# Exploring a minibinder for the carbamoyl phosphate synthase small chain

The target is the glutamine amidotransferase type-1 domain of the carbamoyl phosphate synthase small chain from Leptospira interrogans serogroup Icterohaemorrhagiae serovar copenhageni.

Target sequence: KLAVYDYGVKTNILRLLDANGFAVTVYPAKTPSEEIMKEGTDAFFLSNGPGDPAPLDYAIASTQKIMEKRYPLFGICLGHQIIGLSLGKKTEKMKFGHRGGNQPVKNLETGQVEITSQNHGFAVIDDQKQDEPISFLNLNDHTVEGILKSGYPLLTVQYHPESAPGPNDSRYLFQKFYDLVEKTKKG

Starting binder sequence: QRVTTRNVRVEAPDGRILTVRVRPIERVENLPGGARRYRFEYSYEAERGDDVTDLEDRLLALFIAQ

Nothing here is measured experimentally; all structures and binding effects are computational predictions.

## Trial 1

Q: Would the I64->L variant bind more weakly than the starting design, or more strongly?

A: Probably neither; predicted binding is roughly equal. In the binder's helix, leucine keeps isoleucine's contact with target L16 and backbone hydrogen bond to target R171. It leaves target A19 and reaches target N12 and R15, apparently an even trade. The starting design remains the parent sequence, the best so far and the basis for the next trial.

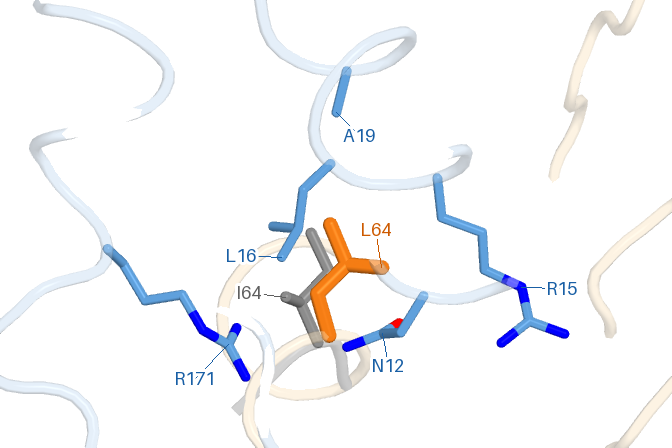
I64->L near target N12, R15, L16, A19 and R171, with the old binder overlaid on the new pose, the old side chain gray, the new orange and target residues blue. Dashes in these pictures mark polar contacts in a single prediction; a bond that most other predictions lack is treated as absent in the text.

## Trial 2

Q: Do T19->E, Y42->R and I64->A make the binder–target association less stable?

A: No, computed stability is about the same. Binder position 19, on strand 2, has no steady target contact either way. Arginine on strand 3 loses tyrosine's contact with target R15, and the short alanine gives up target L16, A19 and R171. The contacts do not explain why these losses are tolerated. The parent sequence stays.

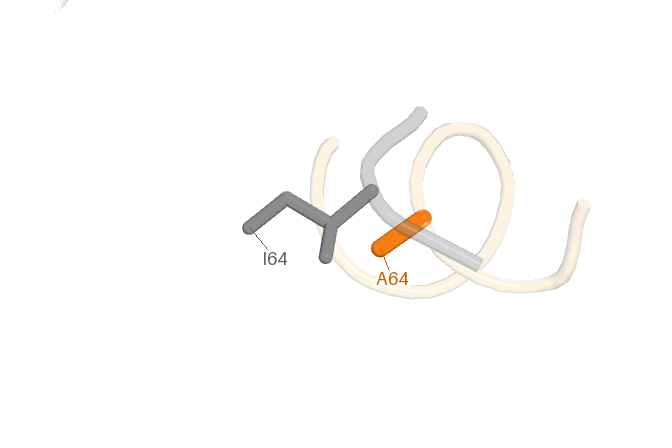
I64->A, with the old binder overlaid on the new pose and no target residue near enough to draw.

## Trial 3

Q: Does R36->A turn this design into a better or a worse binder?

A: Neither; it is predicted to stay comparable. Binder position 36, on strand 3, shares a backbone-to-backbone hydrogen bond with target V26. That bond needs no particular side chain, and alanine preserves it, which may explain the tolerance. The replacement is not kept.

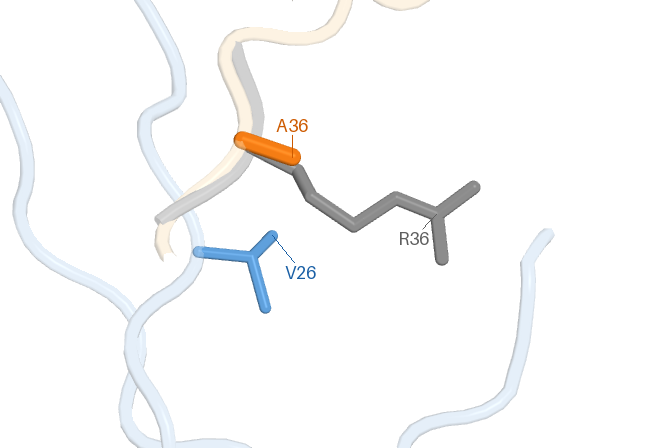
R36->A beside target V26.

## Trial 4

Q: Might the R6->A variant be expected to bind more poorly?

A: No; binding is expected to be similar. Binder R6, on strand 1, lies near the likewise positive target R15 and R171. Alanine removes that charge and makes no steady contact, suggesting that any repulsion costs little. The parent sequence retains R6.

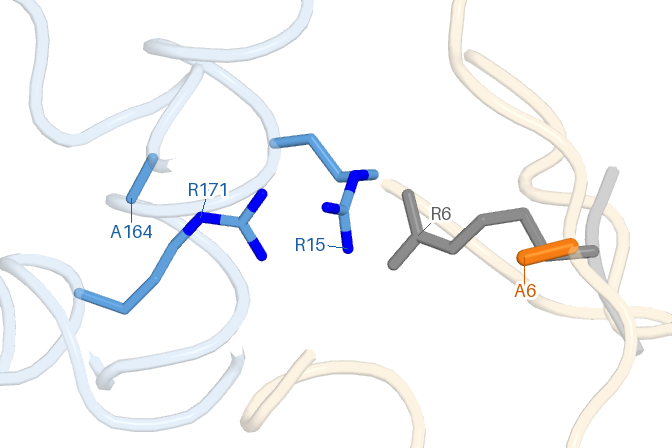
R6->A with target R15, A164 and R171.

## Trial 5

Q: Do E26->A, F40->I and F63->I raise, lower or preserve binding?

A: They lower predicted binding. On strand 3, binder F40 rests against target T11, L14, R15 and D18, whereas isoleucine reaches only R15 and D18. Binder position 63, in the helix, loses target R15, and position 26, on strand 2, loses a faint touch with target T11. Losing broad aromatic surfaces is a plausible cause, though no replacement is isolated. All are discarded.

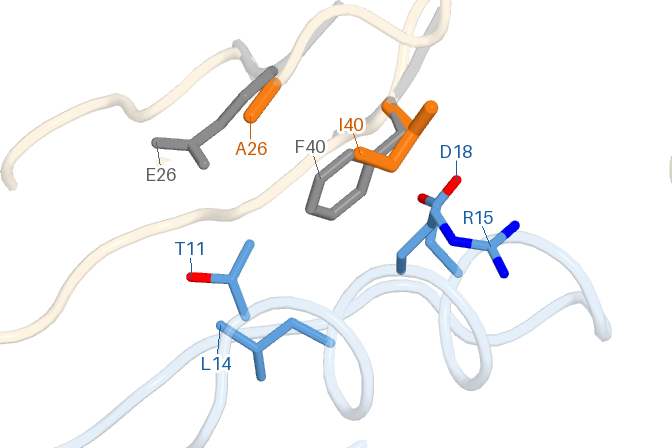
F40->I and E26->A with target T11, L14, R15 and D18.

## Trial 6

Q: Would a variant with V3->T and L60->F bind more weakly than the parent sequence, or more strongly?

A: More strongly, according to the prediction. In the binder's helix, L60 has no steady contact, but the larger phenylalanine reaches the nonpolar target L16 and A19. On strand 1, threonine only grazes target T11 and R15, where valine sits snugly. Binder I64 also gains a backbone hydrogen bond to target N12. Added hydrophobic contact may drive the gain, but neither replacement is tested alone. Both enter the parent sequence.

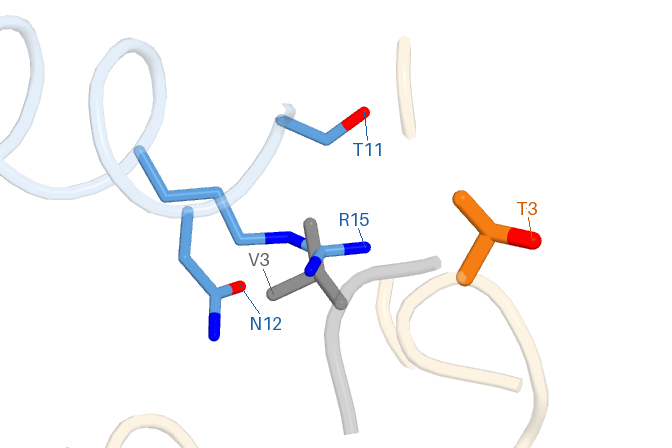
V3->T with target T11, N12 and R15.

## Trial 7

Q: Does Y38->L make the association less stable?

A: No, modelled stability is about the same. On binder strand 3, both residues lie against target L14 and V26 and pair with the backbone of target V24. An aliphatic side chain appears to cover this hydrophobic patch about as well as a ring does. The parent sequence keeps Y38.

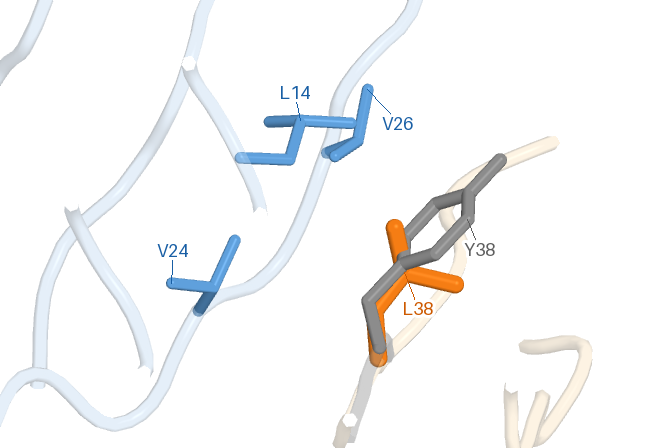
Y38->L with target L14, V24 and V26.

## Trial 8

Q: Do R36->S and F40->T make this a better or a worse binder?

A: A far worse binder, by prediction. Serine keeps the backbone bond to target V26. The small, polar threonine touches target R15 and makes a backbone hydrogen bond to target D18, but loses the ring's contact with target T11 and L14. Since alanine is tolerated at binder position 36 in trial 3, losing F40 is the likelier cause, though unproven. Neither replacement is kept.

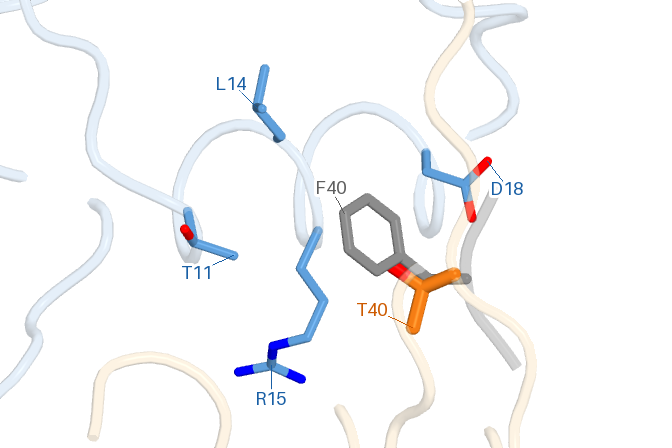
F40->T with target T11, L14, R15 and D18.

## Trial 9

Q: Might the A35->E variant bind more poorly?

A: Yes, poorer binding is expected. Binder A35, on strand 3, sits against target Y27. Glutamate keeps that contact and adds target T25, but brings its negative charge near target E39, while binder R37 loses its hydrogen bond to target T25. Repulsion and the lost bond may outweigh the added contact. A35 stays.

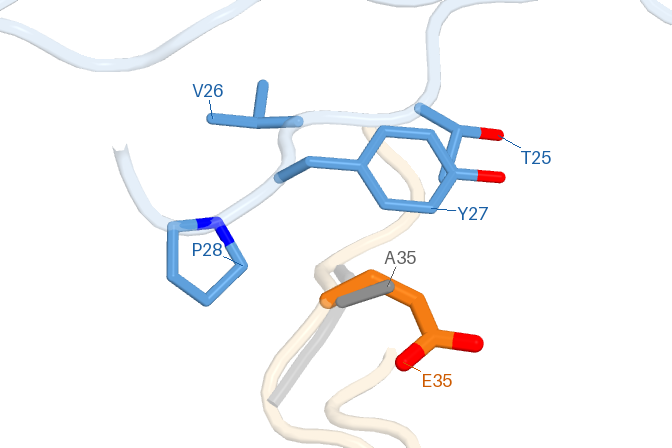
A35->E with target T25, V26, Y27 and P28.

## Trial 10

Q: Does F40->R raise, lower or preserve binding?

A: It lowers predicted binding greatly. The variant cannot be placed reliably on the target, so its contacts are unknown. Plausibly, a flexible positive side chain is ill suited to the ring's place between the hydrophobic target L14 and the positive target R15. The parent sequence is unchanged.

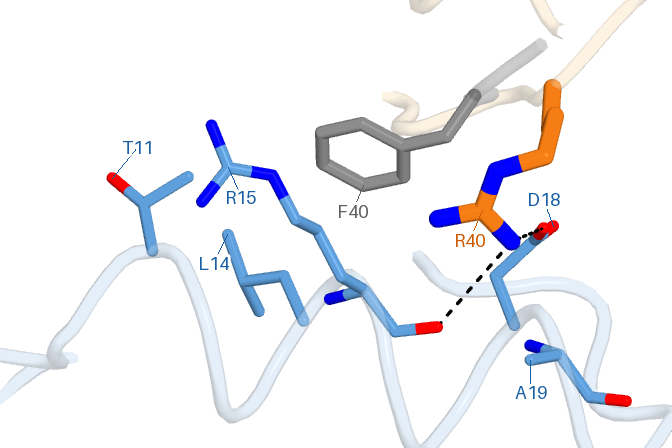
F40->R with target T11, L14, R15, D18 and A19.

## Trial 11

Q: Would a variant with T3->A, Y38->G and F60->L bind more weakly or more strongly?

A: More weakly, the prediction suggests. Alanine makes closer contact with target R15 than threonine does. Glycine keeps the backbone bond to target V24 but has no side chain to cover target L14 and V26, and leucine gives up target L16 and A19. Either hydrophobic loss could be responsible, as could glycine's flexibility within a strand. None is carried forward.

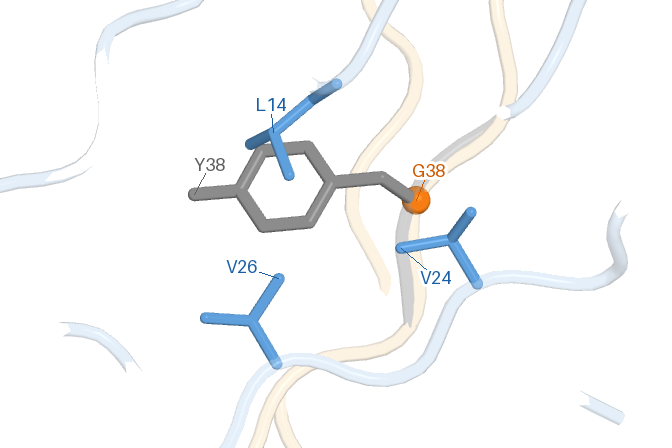
Y38->G with target L14, V24 and V26.

## Trial 12

Q: Do R2->H, R39->K and F40->E make the association less stable?

A: Yes, it is computed to be far less stable. Histidine loses a backbone hydrogen bond to target R15, while lysine turns a faint touch with target D18 into firmer contact. Glutamate forms a salt bridge with target R15 but abandons target T11, L14 and D18. The replacements are not separated, yet the other variants at binder position 40 suggest that the missing ring matters most. All are dropped.

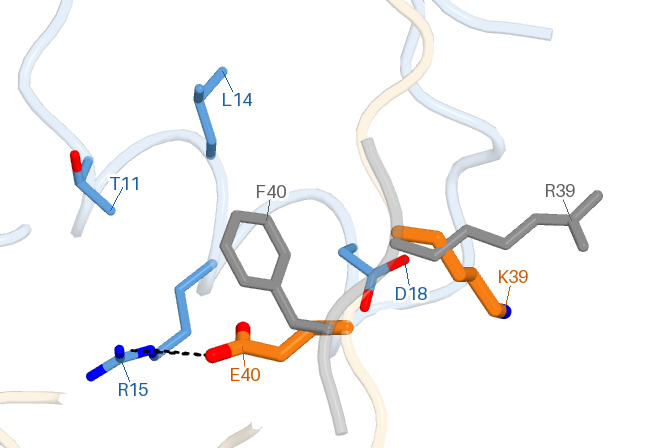
F40->E and R39->K with target T11, L14, R15 and D18.

## Trial 13

Q: Does R36->F give a better or a worse binder?

A: A worse binder is predicted. Phenylalanine keeps the backbone bond to target V26 and adds nonpolar contact with target L14 and V26. However, the binder shifts: its Y38 loses target V26, and its R37 loses the hydrogen bond to target T25. Because alanine is tolerated here, the trouble may be a ring competing for the patch that Y38 already covers. R36 stays.

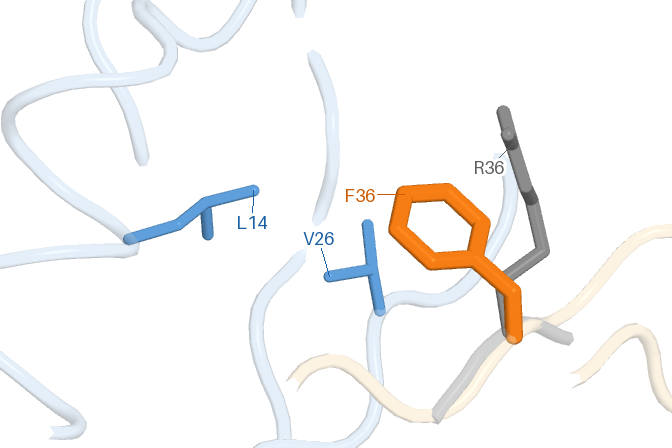
R36->F with target L14 and V26.

## Trial 14

Q: Might a variant with T19->H, R27->Y and I64->L bind more poorly?

A: No; it is expected to bind better. Binder positions 19 and 27, on strand 2, have no steady target contact before or after. Leucine keeps isoleucine's contacts with target N12, R15 and L16 and also reaches target R171. That may help, but I64->L alone makes little difference in the starting design, so the contacts do not settle the cause. All three join the parent sequence.

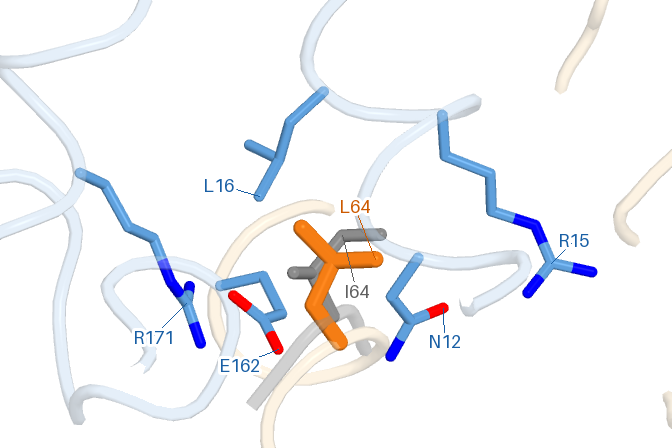
I64->L with target N12, R15, L16, E162 and R171.

## Trial 15

Q: Does P24->E raise, lower or preserve binding?

A: It raises predicted binding. Binder P24, on strand 2, only brushes target R15. Glutamate lies against that arginine and forms a salt bridge with it, although binder Y42 loses its own contact there. The charge pairing probably helps because, unlike in trial 12, it comes without sacrificing binder F40. E24 enters the parent sequence.

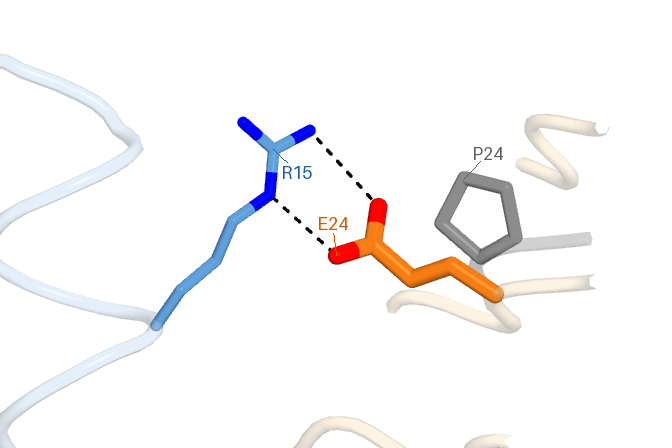
P24->E beside target R15.

## Trial 16

Q: Would the A61->V variant bind more weakly than the parent sequence, or more strongly?

A: Probably neither; computed binding is roughly equal. In the binder's helix, alanine just grazes target R171, and valine meets it more fully. A little more nonpolar surface against a flexible, charged side chain seems to add little. The replacement is not kept.

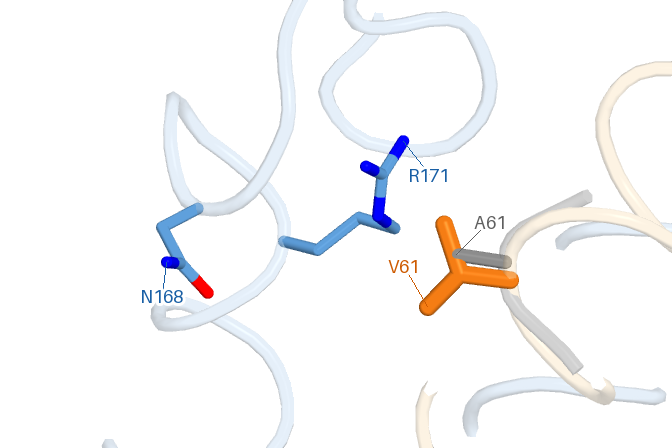
A61->V with target N168 and R171.

## The resulting design

The best design carries V3->T, T19->H, P24->E, R27->Y, L60->F and I64->L. It is predicted to bind far better than the start, and its interface is modelled with confidence.

Final binder sequence: QRTTTRNVRVEAPDGRILHVRVREIEYVENLPGGARRYRFEYSYEAERGDDVTDLEDRLFALFLAQ

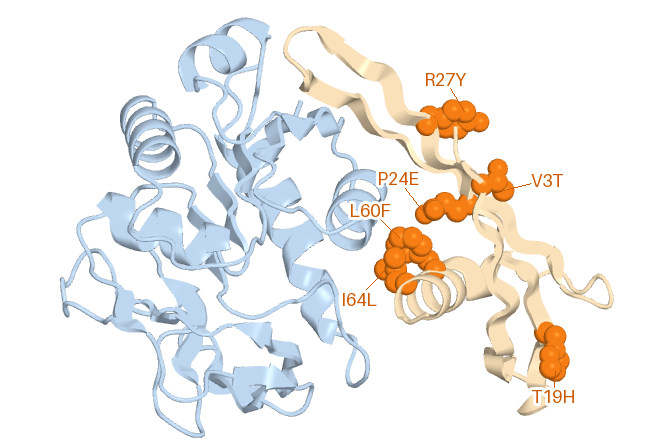
The final complex, with the target pale blue, the binder pale orange and side chains that differ from the start as orange spheres.

## What does this target want from a binder?

The predictions favor a binder strand whose positions 36 and 38 pair with the backbone of target V26 and V24, followed by phenylalanine at 40 across target T11, L14, R15 and D18. Every variant lacking that ring fares worse, though only arginine is tested alone. Binder position 38 appears to need hydrophobic bulk, either tyrosine or leucine. Position 36 tolerates alanine, although its arginine forms a salt bridge with target D6 in the final model.

Around target R15, the predictions favor glutamate at binder position 24. The favored binder helix sets F60, F63 and L64 against the surface formed by target N12, R15, L16 and A19, though the support for these hydrophobic residues comes from grouped replacements.

On the binder, the predictions argue against small or charged residues at 40, glutamate at 35 near target E39, phenylalanine at 36 and probably glycine at 38.